The binder covers a surface of the Rhodobacterales UPF0235 protein I3V23_11410 made up of a short helix near the N-terminus, the strand that follows it and an acidic loop nearby. The binder itself is a 63-residue minibinder that meets this surface with two helices. All structures and outcomes described here are computed predictions, plausible but untested by experiment.

Target sequence: MRKSLPDLSAYAQTGIRLNLRVTPKAAQNRIVVEEDLLRVYVTQAPDSGKANRAVLKLLAQAIGIAPSCLTLIRGETDRNKVVGVNMG

Starting binder, the initial working design: HMSKDEVYNIINRMQQRVVARLAREFKRSGEDDEASYRRFRRRMREKVRELNEKLRAILKLLQ

Predicted complex (target, then binder):
């Protein structure tokens, strides 16, 4: 059995920022760890913020934190995004 | 002068590179027992924390 998400629990720390490359309308939700970014695949279309919310939800699952701990710092409409972690 | 955004970019890239390297090393090791996995997770967390501490120190100097 294979995990669908990598273990990103190391990022469960306030002050962390993660570089993402997002692919919407993907066949399945997925995260791939690359050299210096995370590739995030979500099934949602790139409209009305739904894809962005799905990205944060999926990333939060991989980190093991609540989605409310994640904030989109940059890239609201750009596939290249920066997400901040704030554990409150 | 280096901006706060530039510091975040540098440290963030270093953190993601370290995580990727450690994950590759763990995968190549073939270890799959719980103790090995806990050591791997601890090592990753420690490395990311060390860089996060450096980030905070640098940002304090830029205020």

Binder Y8, in helix 1, rests against target R17. Is the Y8D mutant predicted to be a poorer binder than the working design? Yes, a poorer one. The aspartate keeps the contact and adds a salt bridge to target R17, and two hydrogen bonds appear elsewhere. These gains apparently do not make up for losing the broad aromatic ring.

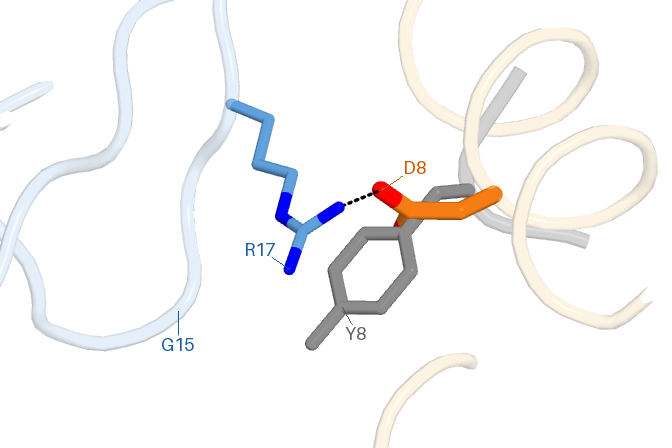
Y8D beside target G15 and R17, with the old side chain gray, the new one orange and target residues blue. Throughout, dashed lines are the polar contacts of just the one model drawn; a bond that most other predictions lack is treated as absent in the text.

Binder A23, further along helix 1, has no consistent contact with the target. Does A23M strengthen or weaken the modelled complex? It strengthens it greatly, and this mutant becomes the working design. Methionine reaches target V33, although binder R24 loses its salt bridge to target E35. The long, flexible side chain probably covers a hydrophobic spot that alanine leaves open.

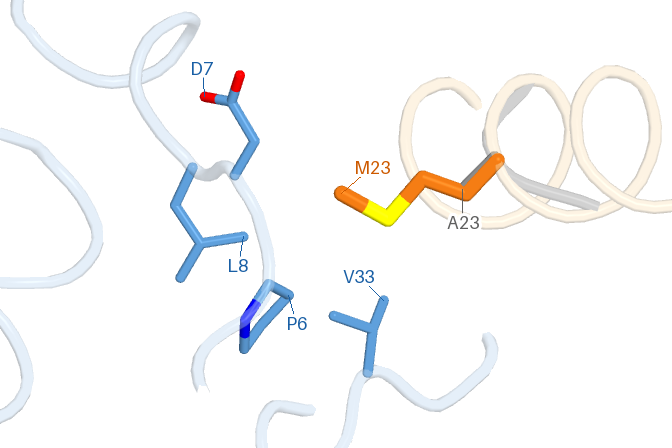
A23M with target P6, D7, L8 and V33.

Binder V19 lies against target Y11, while binder N52, in helix 2, hydrogen-bonds to the backbone of target T14 and contacts I16. Which direction does predicted binding move with V19F+N52F? Sharply downward. F19 meets target L8, A10, Y11 and V33, and F52 meets target G15 and I16, but binder positions 52 and 56 both lose their bonds to T14. Excess bulk or the lost bonds could be responsible.

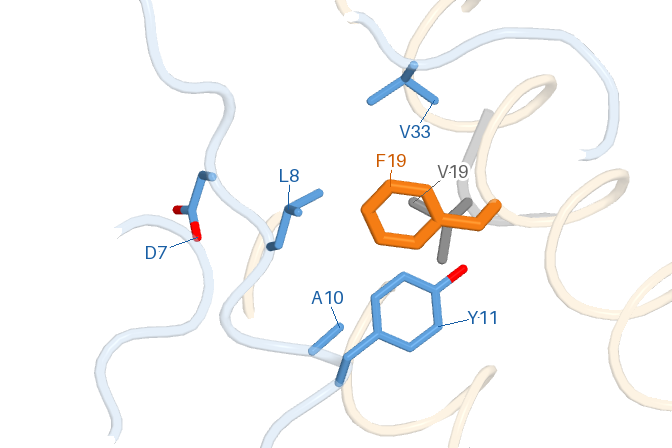
V19F among target D7, L8, A10, Y11 and V33.

Binder N12 contacts target R17, and binder R56 hydrogen-bonds to the backbone of target T14. True or false: N12S+R56D would boost predicted affinity. False; it falls steeply. S12 keeps the contact and bonds to target N19, while D56 loses T14. The binder shifts, separating its D5 and Y8 from target R17. That rearrangement may explain the loss, though this pair cannot show which change causes it.

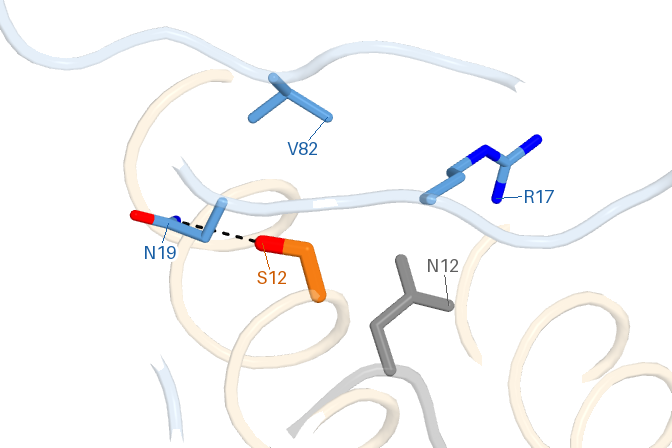
N12S with target R17, N19 and V82.

N12D alone places an acid where the binder's asparagine leans on target R17. Is this mutant expected to bind more poorly than the working design? Yes, it is. D12 still touches target R17 but forms no salt bridge, and binder D5 loses its bridge to that arginine. The added charge may disturb an existing pairing without replacing it.

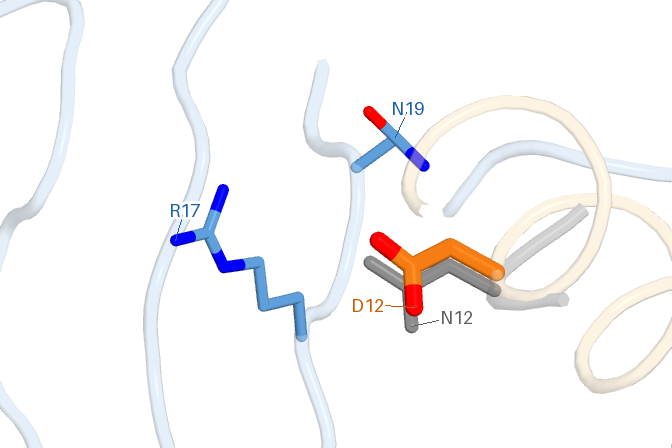
N12D beside target R17 and N19.

In helix 2, binder Y37 hydrogen-bonds to target D7, and binder V48 nestles against target A10, Y11 and I16. Does Y37K+V48T strengthen or weaken the predicted complex? It weakens it. K37 finds no lasting partner. T48 bonds to target Q13 and the A10 backbone but gives up Y11 and I16. The new polar bonds seem a poor trade for the lost nonpolar contacts and tyrosine bond.

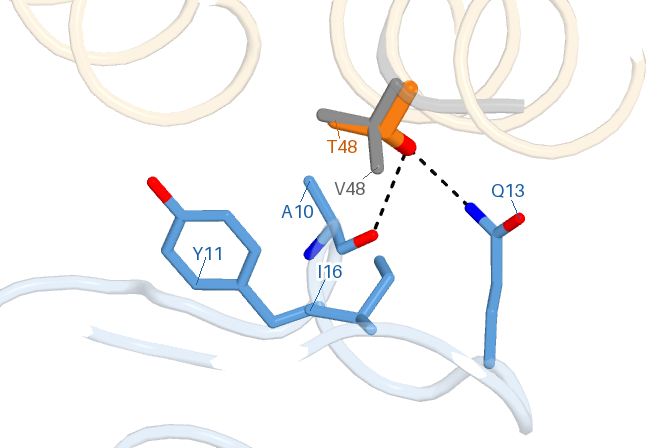
V48T with target A10, Y11, Q13 and I16.

Binder Q15 grazes target Y11 and I16, and binder R56 bonds to the target's T14 backbone. Which way does computed binding move with Q15M+R56M? It stays about flat, and the working design is retained. M15 settles against target Y11 and I16, while M56 loses the bond and only brushes target G15. The effects may cancel, or both may be small.

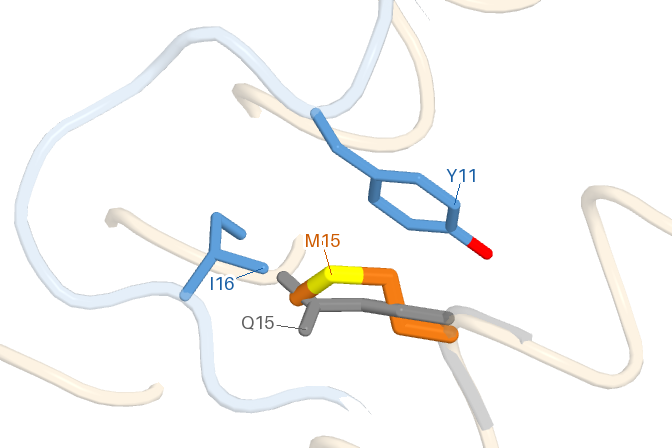
Q15M beside target Y11 and I16.

Binder R45 rests on target A10, and binder N52 engages target I16 and the T14 backbone. True or false: R45S+N52R would raise modelled affinity. False; it drops a long way. S45 hardly reaches the target, and R52 bonds to the backbone of target G15 instead of T14. Binder R56 also loses T14, and binder V48 loses target Y11. The long arginine may fit poorly here, though shortening residue 45 could contribute.

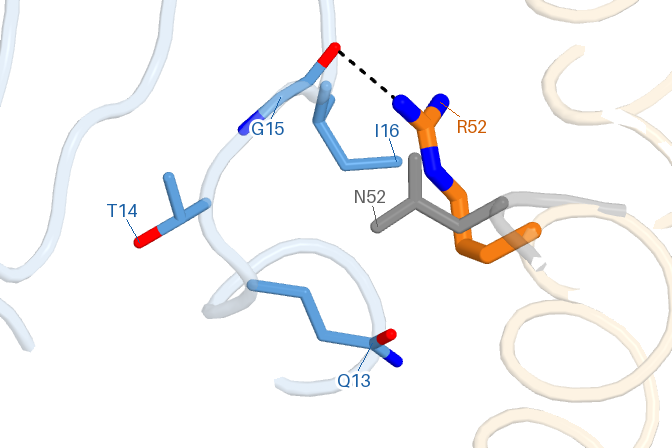
N52R with target Q13, T14, G15 and I16.

Binder Y8 lies on target R17, while binder L55 just reaches target G15. Is Y8K+L55V predicted to be a poorer binder than the working design? Yes, it is poorer. K8 still contacts target R17 but brings two positive charges together, and V55 makes no regular contact. Repulsion is plausible, yet Y8D also fares badly, so the missing ring may be the common cause.

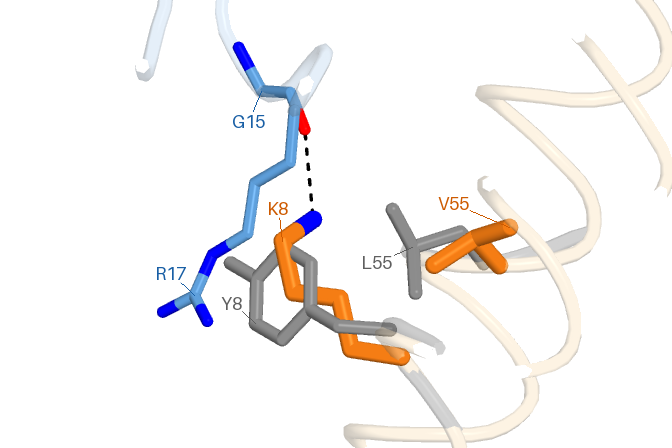
Y8K+L55V with target G15 and R17.

Binder D5 forms salt bridges with target R17 and R74, and binder Q15 lightly touches target Y11 and I16. Does D5E+Q15A strengthen or weaken the computed complex? It strengthens it, and both changes join A23M in the working design. E5 keeps both bridges, A15 grazes target Y11, and binder R24 regains its bridge to target E35. Glutamate's longer reach may help, as may the strong helix-forming tendency of both new residues, but their contributions cannot be separated.

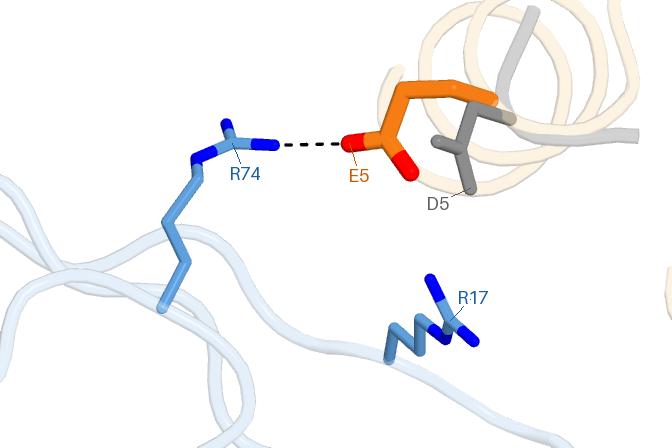
D5E with target R17 and R74.

N52S shortens the binder side chain that bonds to the target's T14 backbone and leans on I16. Which direction does predicted binding take? Downward. Serine only skims target Q13, T14 and I16, and the hydrogen bond disappears. This single change suggests that polarity is not enough here, and that asparagine also has the length needed to reach the backbone.

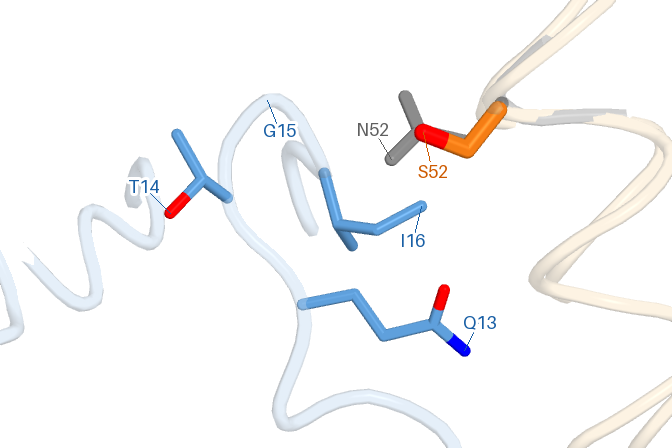
N52S beside target Q13, T14, G15 and I16.

Binder L55 brushes target G15, and its neighbour R56 bonds to the backbone of target T14. True or false: L55A+R56P would improve expected affinity. False; it goes down. Neither new residue keeps in contact with the target. Proline lacks the backbone NH needed for helical hydrogen bonding and may distort helix 2, although losing leucine could matter too.

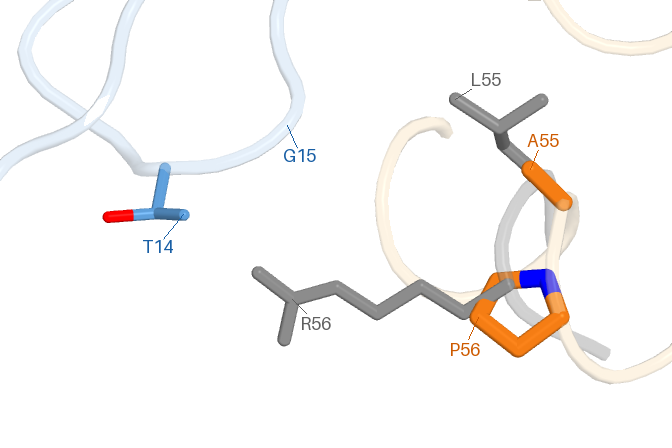
L55A+R56P with target T14 and G15.

Binder M44 makes only glancing contact with target D7 and A10. Is M44A a poorer binder than the working design in the model? No, it is about equivalent, and it is not carried forward. A44 still grazes target A10, while binder M23, Y37 and R41 gain contacts with target P6 or D7. This methionine appears to contribute little to the interface.

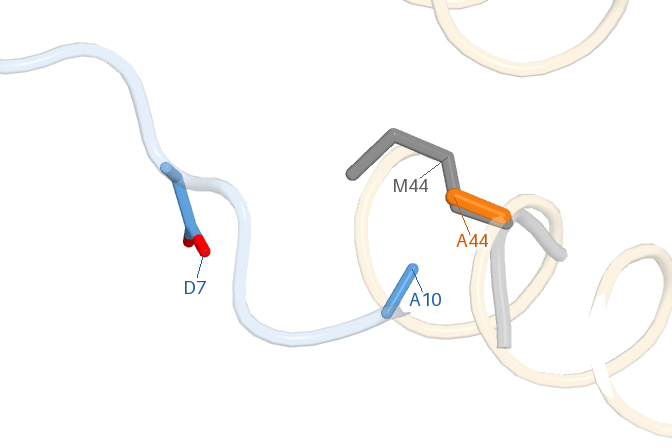
M44A beside target D7 and A10.

Binder R13 sits at the fringe of target N19 and D36. Does R13M strengthen or weaken the predicted complex? It does neither, so the working design keeps arginine. M13 brushes target D36, and binder Q16 loses a hydrogen bond to target N19, while helix 2 gains contacts with target D7. Despite the nearby aspartate, the positive charge seems dispensable.

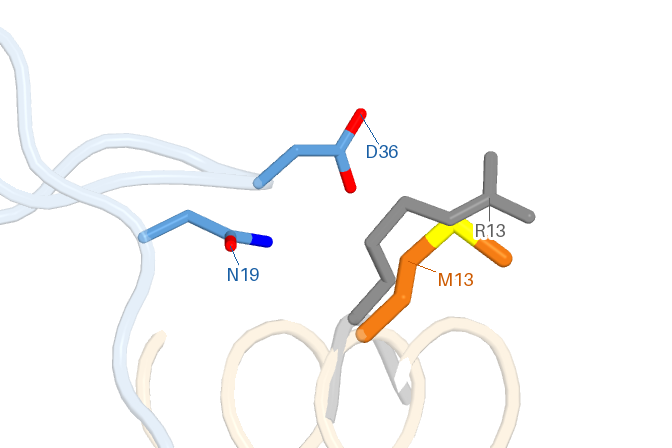
R13M with target N19 and D36.

Binder Q16 contacts target L18 and D36 and hydrogen-bonds to both the backbone and side chain of target N19. Binder V19 rests on target Y11. Where does modelled binding go with Q16K+V19W? Far downward. The mutant cannot be placed reliably on the target, so its contacts are unknown. Lysine cannot both donate and accept hydrogen bonds as glutamine does, and tryptophan may be too large, in keeping with the mutant containing V19F.

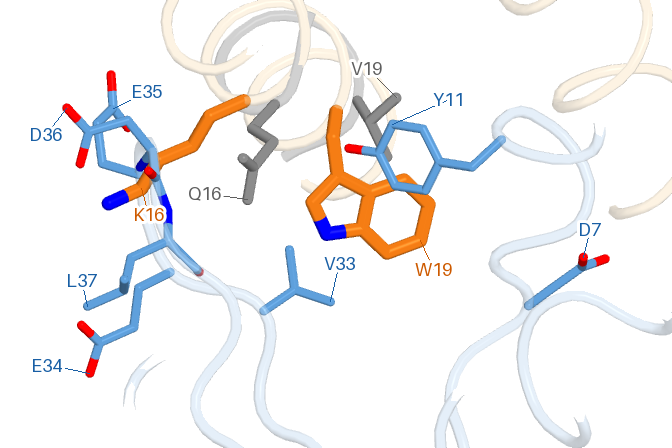
Q16K+V19W laid onto the working design's pose, with target D7, Y11 and V33 through L37.

Binder Y8 covers target R17, while binder R41 forms a salt bridge with target D7 and a hydrogen bond with S9. True or false: Y8D+R41N would boost computed affinity. False; it falls heavily. No dependable binding arrangement emerges. Y8D is unfavourable alone in the starting binder, and the short, neutral asparagine probably removes an attachment point on the other helix as well.

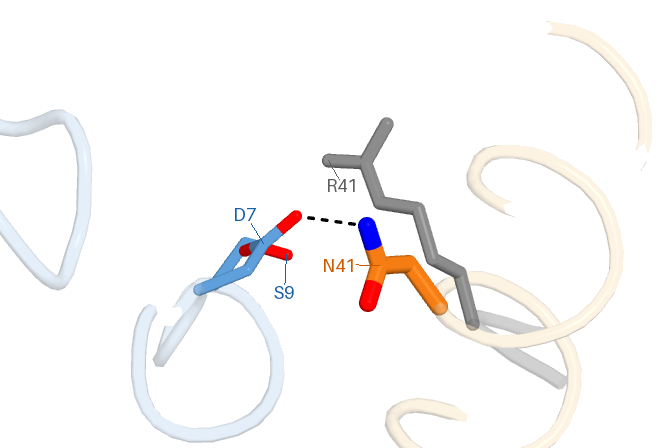
R41N with target D7 and S9.

Binder N9 has no regular target partner, and binder N12 now both touches target R17 and bonds to its backbone. Is N9D+N12A predicted to bind more poorly than the working design? No, it is predicted to bind better, and both changes are kept. A12 stays against target R17 without the hydrogen bond, and D9 just reaches target R74. The contacts do not clearly explain the gain; alanine may steady the helix, or D9 may benefit from the nearby positive charge.

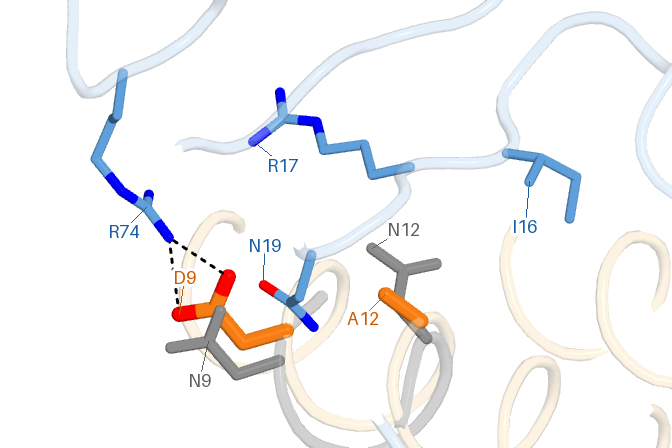
N9D+N12A with target I16, R17, N19 and R74.

Binder E46 makes no sustained target contact, whereas binder R56 bonds to the target's T14 backbone. Which direction does expected binding move with E46D+R56D? Essentially nowhere, and the working design stands. Neither aspartate engages the target. The bond from R56 therefore looks expendable, which points to serine as the likelier problem in N12S+R56D, though that mutant has a different background.

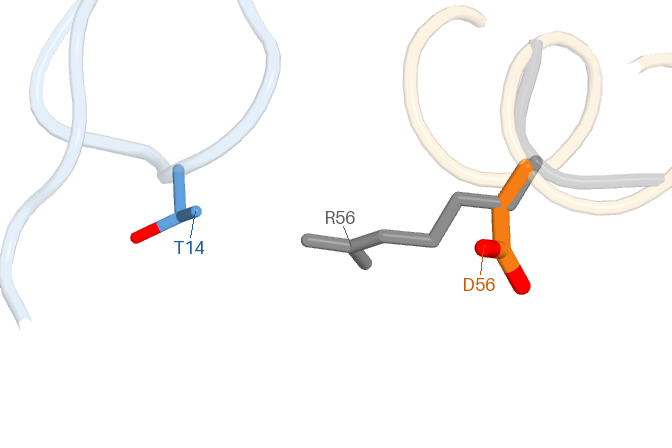
R56D with target T14.

Binder A15 grazes target Y11, and binder A20 sits against target E35. True or false: A15W+A20R would increase predicted affinity. False; it decreases greatly. W15 contacts target Y11, I16 and R17 and adds hydrogen bonds, while R20 spans target V33, E34 and E35. However, binder Q16 loses packing against target N19, and binder R45 loses a bond to target Q13. The added contacts do not account for the decline, but two bulky residues may keep the helices from seating well.

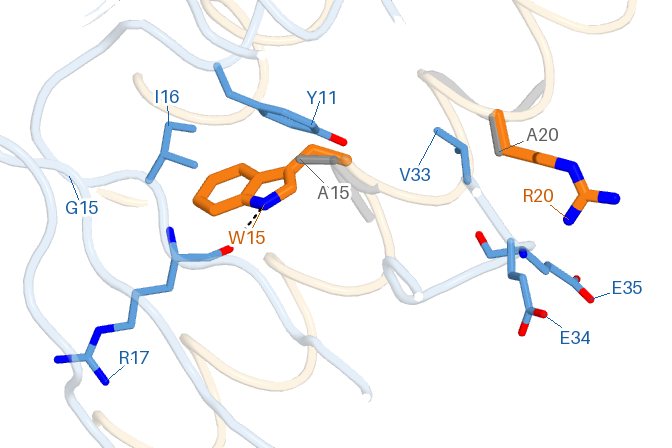
A15W+A20R with target Y11, G15, I16, R17, V33, E34 and E35.

The best design overall is D5E+N9D+N12A+Q15A+A23M, which has a confidently modelled interface and is predicted to bind far better than the starting binder.

Final sequence: HMSKEEVYDIIARMAQRVVARLMREFKRSGEDDEASYRRFRRRMREKVRELNEKLRAILKLLQ

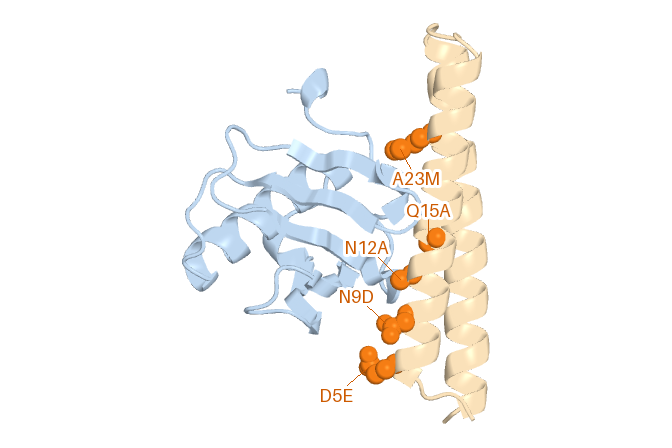
The final complex, with the target pale blue, the binder pale orange and side chains that differ from the start as orange spheres.

On binder helix 1, the predictions favour a long hydrophobic side chain at 23 to reach target V33, the one gain traced to a single change. They also favour an aromatic ring at 8 against target R17 and an acid at 5 bridging target R17 and R74. Binder Q16 supplies hydrogen bonds to target N19, and the binder's own R17, never varied, pairs with target D36. Compact residues suit binder positions 12, 15, 19 and 20, and aspartate suits 9, although that evidence comes from paired changes.

On helix 2, the predictions favour asparagine at 52 for the target's T14 backbone. Less directly, they support nonpolar V48 against target A10, Y11 and I16, and Y37 and R41 as partners for target D7. Binder positions 13, 44, 46 and 56 tolerate some substitution. The predictions argue against charged replacements at 8, aspartate or serine at 12, proline at 56, and bulky side chains at 19, 20 or 52 or tryptophan at 15, even where these add contacts.